User: How can a nanobody grip a surface that mixes greasy side chains with lysines and bare glycine backbone? The target is 2-hydroxy-6-oxo-6-phenylhexa-2,4-dienoate hydrolase.

Target: MKFYRLGKKENPVIFLLPGTCCHWKANFGGVIPLLTDVFQVVCVSYDGFDETEQTEFPDMLTETKRLESYIQKKFGGRICAAYGCSLGGSFVGLLIQRRKIQIEHGILGSSDLDQAGALKAGLEAALISGILARMFRKGTLPGFMKKRLEKKPPKEQEYYQKMLEMFGVGSTRMSFVTVRSIRRQFYSDLVTPLETDISVPGTTIHCFYAAKMGEEYLQRYQKHFRQPDIRRQELQHEELLVSYPEKWAEEVKSCCGLLHL

Starting nanobody: QLQLVESGGGLVQAGGSMRLSCAASRNIDYAEYGWHRQAPGKQRELVAKIFFGHTNYADSVKGRFTISRDNTKNTVYLQMNSLKVEDTAVYYCAALDLTDGEDYWGQGTQVTVSS

This is the structural model for those sequences.
């Protein structure tokens, strides 16, 4: 697991946790410069998803423990914030519930927090990993999926193109990623338990609720967290991050009480 | 110490095209590069910026100007198409080192768009 530290050392620390199968540069490259004025930004690069290392993704609990160890060693076990994009929101939840480090502001971005049994999760992970591994090796979208995208309204096409760019589609940047790392990440996200009614003294939990995902995603936030700060957006999954990066940065700074500094 | 040197400015007719280059004296691992401009009697304004392939443009140039980076030459480009008289300015290359927040500026290059 690699950590890339940007911004002034005296600034409050924010960790950026990528989404499923995302490279940290593709996921956060459009927003990092918008944060370094007030934050020390730590970009997380998961095992199996960093081209400078020859690792494989183990599971979410192992990666969470590696995150905790780094934060303990480098920051004395305390940070201002952690933002999780999609899967990264599950990591934020795990970091908070485990209480091994102190996070003042946990921010979950468009997280689904879905859970499944081991058999179903294994079948879904195997199917998805085969398709995504091919996309990463080829650097292109399968022809039938491209045709489906071309039939969507122009506004939806723009959004999906930005989402595909976040996954590195359109280049061979991700061709080093193994099928095994993809499978383990999808499987682990579905089977790793997240508690209900999480409340940790000194931690405020902020949830970016993308309302176009549906009301069940709001209910999952309310199930897992006691009195979360719900930030409702009339947007799709991670649309705030990919389509409105300046507004996204304002919302993140607002969560931390650092807007207008 | 980073040095930025702009080139490619000059005189061009309205509707024409021009490409500006900015050569950096060394690589910075985590730099946001940008182009700014200052017209006579005006304040300096952002034109375009780039970080890890992510680009941002001022509304006045969106769709006409393109910023790009050649990773092998430590060079940032501004391709300017459909030029207007109001694009006349001194154009400055800038780099923000995101590691420490230090700003670096070039000397500027004159772009003059004639009607």

Advisor: It must balance covering nonpolar surface against stripping water from polar groups. All structures and binding effects here are computed, not measured. Numbering is sequential along each chain, with no antibody scheme.

User: Binder Y30, in CDR1, rests on target L6 and W24. Is it correct that Y30V outperforms the start?

Advisor: Incorrect; it is predicted to underperform. Valine keeps target L6 but loses W24, probably for lack of reach, although binder L98 picks up target T36.

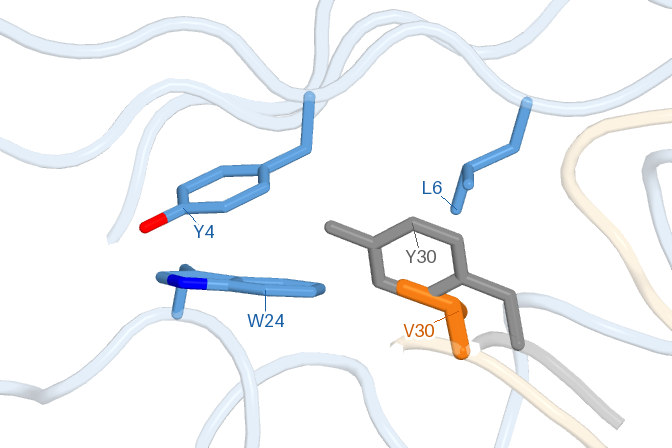
Y30V beside target Y4, L6 and W24, with the old side chain gray, the new orange and target residues blue. Only one of the repeated predictions is pictured each time, with dashes for its possible hydrogen bonds; some don't hold up in repeat predictions, and the text doesn't count them.

User: Binder H54, in CDR2, hydrogen-bonds to the target's K25 backbone and lies against G29 and G30. With Y30R and H54A, does the binder become less sticky?

Advisor: Yes, far less sticky in the prediction. No reliable pose emerges, so contacts cannot show which substitution is responsible.

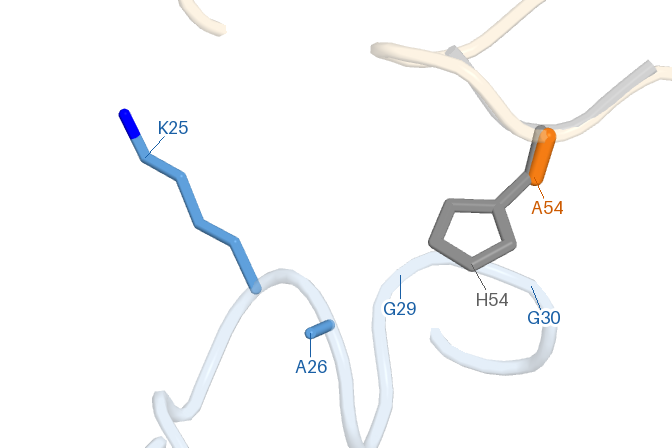
H54A, overlaid on the earlier pose, near target K25, A26, G29 and G30.

User: Binder L98, in CDR3, touches target P33 and makes a backbone-to-backbone hydrogen bond with G7. What's the verdict on Y30F with L98I?

Advisor: Unfavourable, with much weaker predicted binding. Removing a hydroxyl and moving a branch seem modest changes, but the pose is too uncertain to explain the loss.

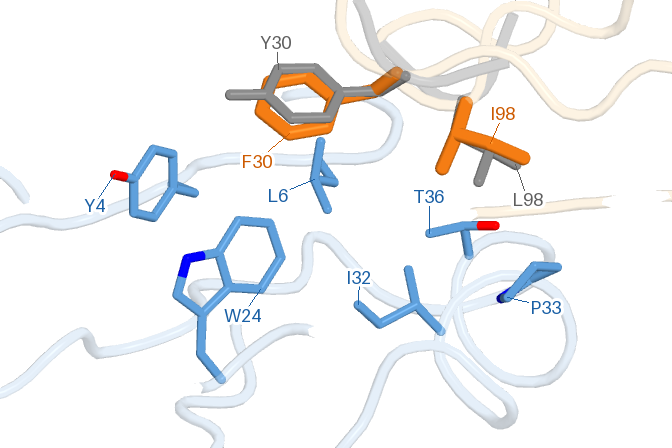
Y30F and L98I with target Y4, L6, W24 and P33.

User: Binder T99 grazes target L6, G7 and K8. Is T99S harmful or helpful?

Advisor: Neither; it is modelled as roughly neutral, so the start stays. Serine brushes only target G7, suggesting that threonine's methyl adds little in this design.

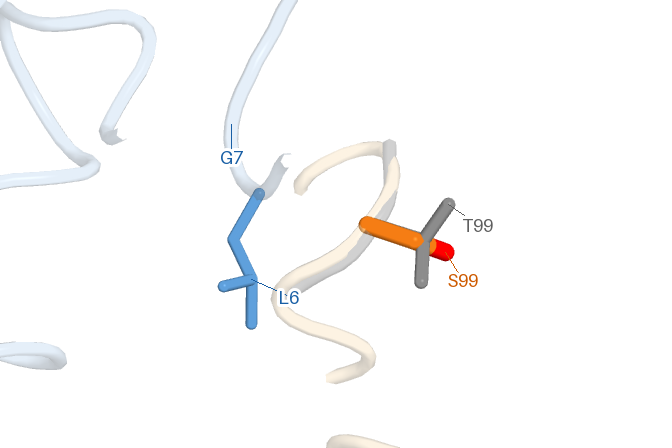
T99S beside target L6 and G7.

User: Y30W with L98Y enlarges the side chains facing target L6, W24 and P33. Is the effect on affinity positive, negative or null?

Advisor: Strongly negative, as computed. Crowding is conceivable, but there is no dependable pose to check, and neither substitution can be singled out.

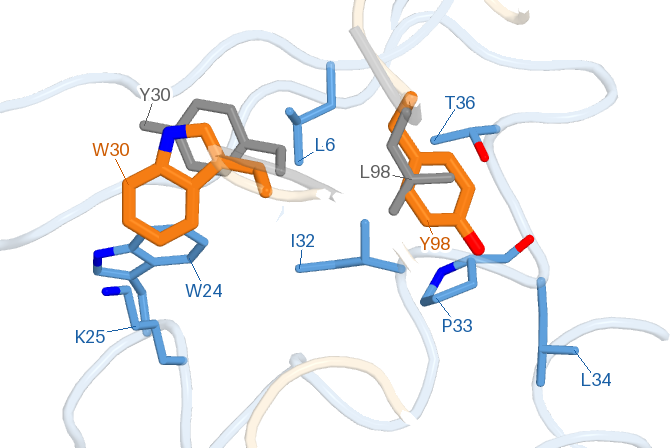
Y30W and L98Y, overlaid on the earlier pose, near target L6, W24, P33 and T36.

User: I'm curious whether H54F, replacing the histidine bonded to the target's K25 backbone, leaves the target bound more firmly.

Advisor: Yes, far more firmly by prediction, making this the best design so far. The hydrogen bond goes, and the ring covers target A26, G29 and G30. Glycines leave backbone accessible, which likely suits a flat, nonpolar face.

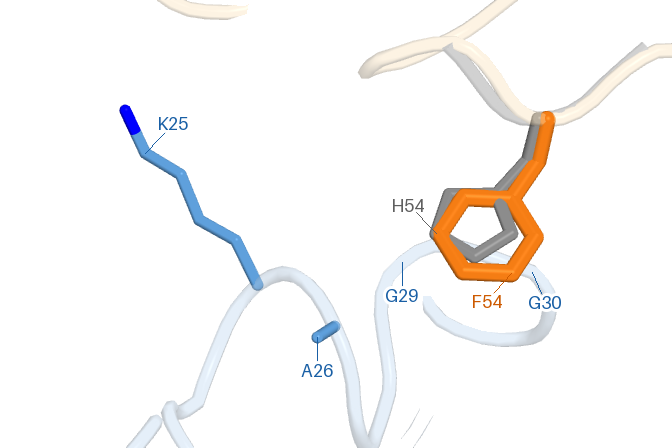
H54F against target K25, A26, G29 and G30.

User: Is it correct that F54Y on that patch, plus T99S at the edge near target G7, outperforms the H54F design?

Advisor: Incorrect; it is predicted to fall far short. Tyrosine keeps target G29 and G30 and hydrogen-bonds to the A26 backbone, while serine skims L6 and G7. The bond may not repay dehydrating the hydroxyl, though T99S could share the blame.

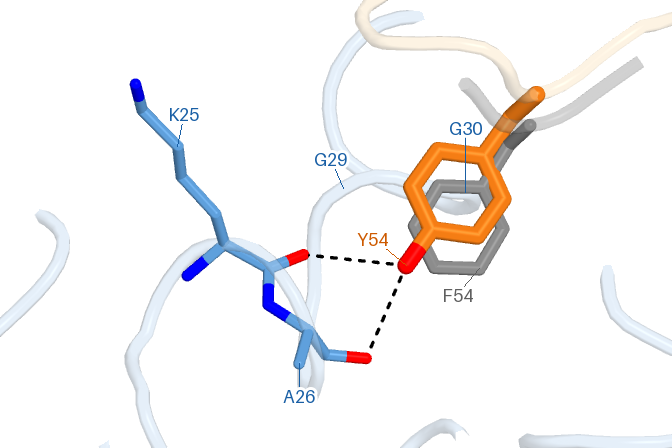
F54Y against target K25, A26, G29 and G30.

User: Binder F52 leans on target W24 and K25, while binder L96 makes no lasting contact. With F52L and L96K, does the H54F design become less sticky?

Advisor: No, it is predicted to become stickier, and both substitutions carry forward. Binder L52 meets target K25 and G29, while binder K96 has no steady partner. Leucine may fit more easily, but the credit cannot be divided.

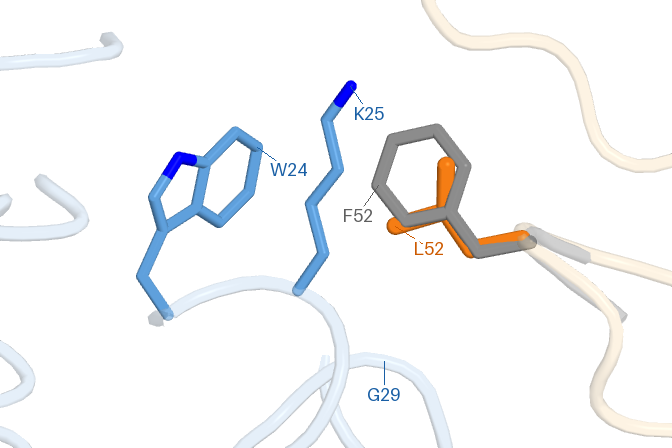
F52L near target W24, K25 and G29.

User: Binder N56 only just reaches target E246. What's the verdict on N56H?

Advisor: Neutral. Predicted binding is about unchanged, so asparagine stays. Histidine also merely grazes target E246, probably too lightly to matter.

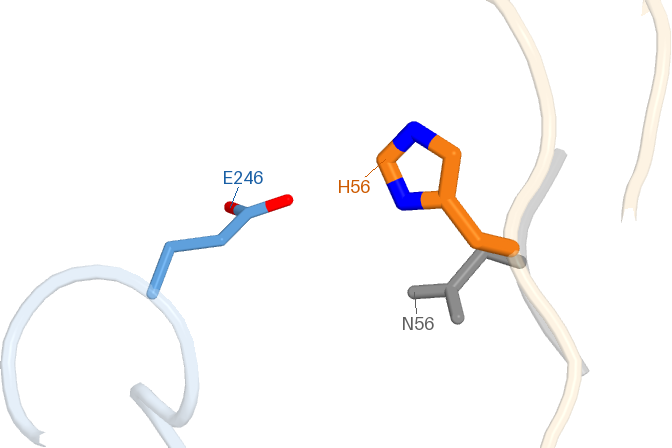
N56H near target E246.

User: Binder Y30 now sits against target Y4, L6 and W24. Is Y30W alone harmful or helpful?

Advisor: Harmful, the prediction says. Tryptophan keeps those partners and adds target K25, so the contacts do not explain the loss.

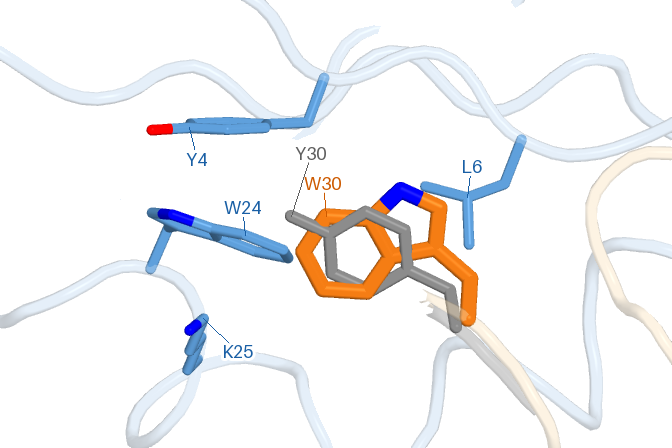
Y30W among target Y4, L6, W24 and K25.

User: Binder G101, in CDR3, has no stable target contact. Is the effect of G101M on affinity positive, negative or null?

Advisor: Positive, as modelled, so it joins H54F, F52L and L96K. Methionine reaches target G7, K8 and T36, and binder L98 gains target L6. The flexible nonpolar chain probably extends the buried surface.

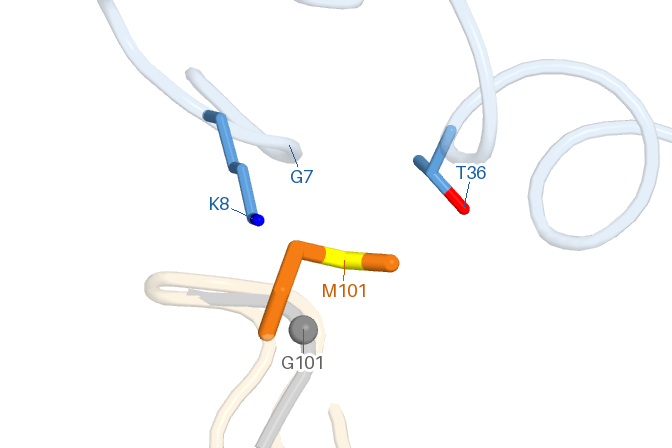
G101M beside target G7, K8 and T36.

User: Here binder L52 touches target K25, and binder N56 skims target E246. Does L52W with N56Q hold the target more firmly than the best design so far?

Advisor: No, less firmly by prediction. Tryptophan contacts target W24, K25 and G29, and glutamine hydrogen-bonds to E246. However, binder Y30 loses target Y4 and binder L98 loses target L6, so local gains may come at the cost of fit elsewhere.

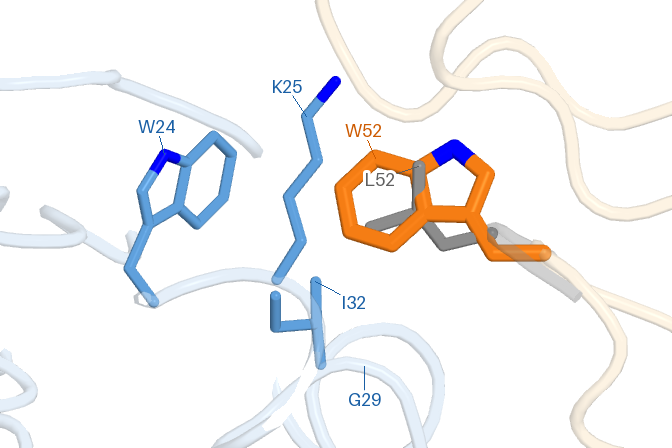
L52W near target W24, K25, G29 and I32.

User: Binder F51 nestles against target G29, I32 and P33. Is it correct that F51N outperforms the best design so far?

Advisor: Incorrect; predicted binding is far weaker. Asparagine hydrogen-bonds to the target's G29 backbone and keeps P33 but loses I32. Binder L52 gains target G29, while binder L98 loses target L6. A small amide likely covers this greasy patch poorly.

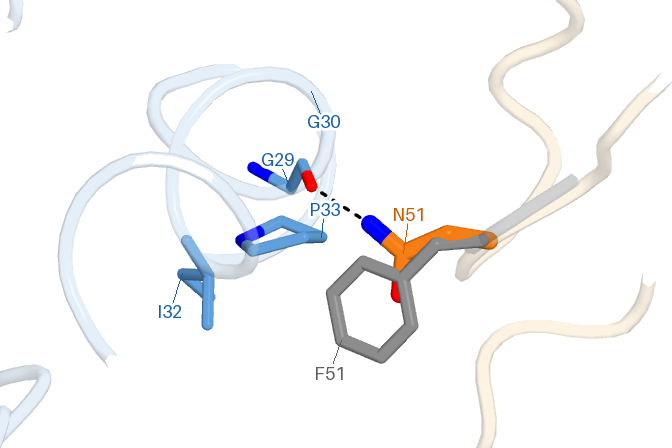
F51N against target G29, G30, I32 and P33.

User: Binder T99 now brushes target R5, L6 and G7. With T99S in this design, does the binder become less sticky?

Advisor: Yes, less sticky, as computed. Serine still grazes target L6 and G7, but not R5. Such faint contacts hardly explain it, but a once-neutral substitution can apparently matter in a different background.

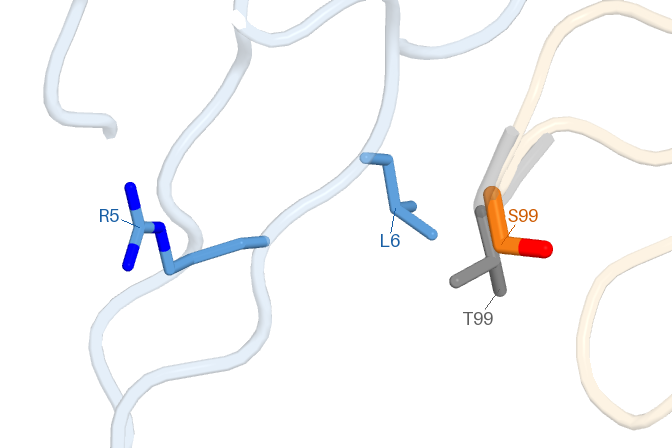
T99S beside target R5 and L6.

User: What's the verdict on F51Y, which adds a hydroxyl to the ring on target G29, I32 and P33?

Advisor: Unfavourable, with much weaker predicted binding. The partners are unchanged, so contacts give no explanation; the hydroxyl may be crowded or buried without a hydrogen bond.

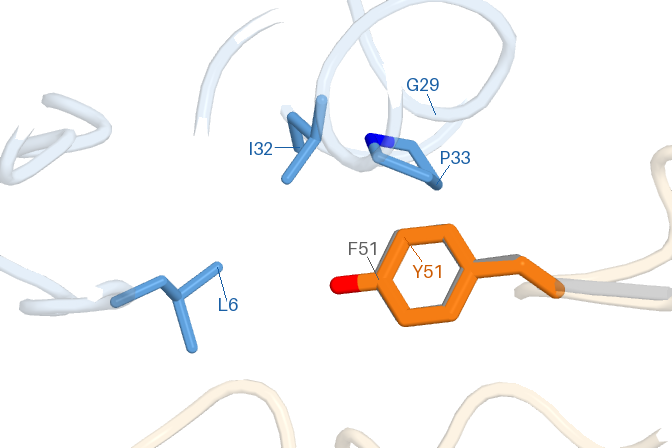
F51Y near target L6, G29, I32 and P33.

User: Which design ranks best overall?

Advisor: The one carrying F52L, H54F, L96K and G101M, predicted to bind far better than the start, with a confidently modelled interface.

Its sequence: QLQLVESGGGLVQAGGSMRLSCAASRNIDYAEYGWHRQAPGKQRELVAKIFLGFTNYADSVKGRFTISRDNTKNTVYLQMNSLKVEDTAVYYCAAKDLTDMEDYWGQGTQVTVSS

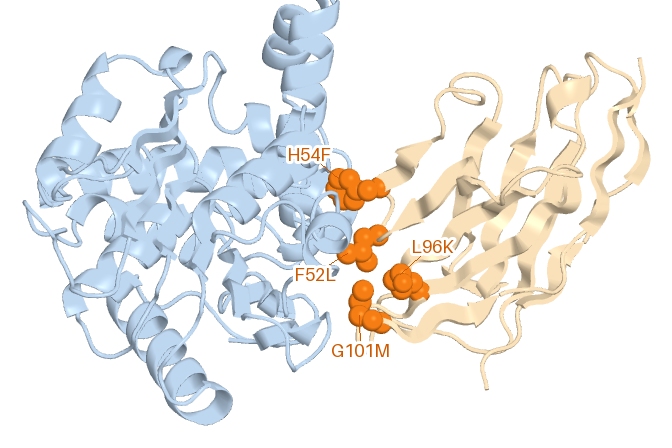
The final complex, with the target pale blue, the binder pale orange and side chains that differ from the start as orange spheres.

User: What does this target want from a binder?

Advisor: The predictions favor mostly nonpolar side chains of well-matched size. In CDR2, that means phenylalanine at 51, on target G29, I32 and P33, and at 54, over target A26, G29 and G30. Binder L52, against target K25, is favored together with binder K96.

In CDR1, tyrosine at 30 suits target Y4, L6 and W24 better than valine or tryptophan, and binder E32 also touches target P33. In CDR3, L98 contacts target L6 and P33 and bonds to the G7 backbone, M101 reaches target G7, K8 and T36, and threonine is the safer choice at binder position 99.

The predictions discourage polar groups at binder position 51, and possibly at 54, as well as the paired substitutions tried with binder Y30. An extra hydrogen bond or a larger ring does not by itself improve predicted binding.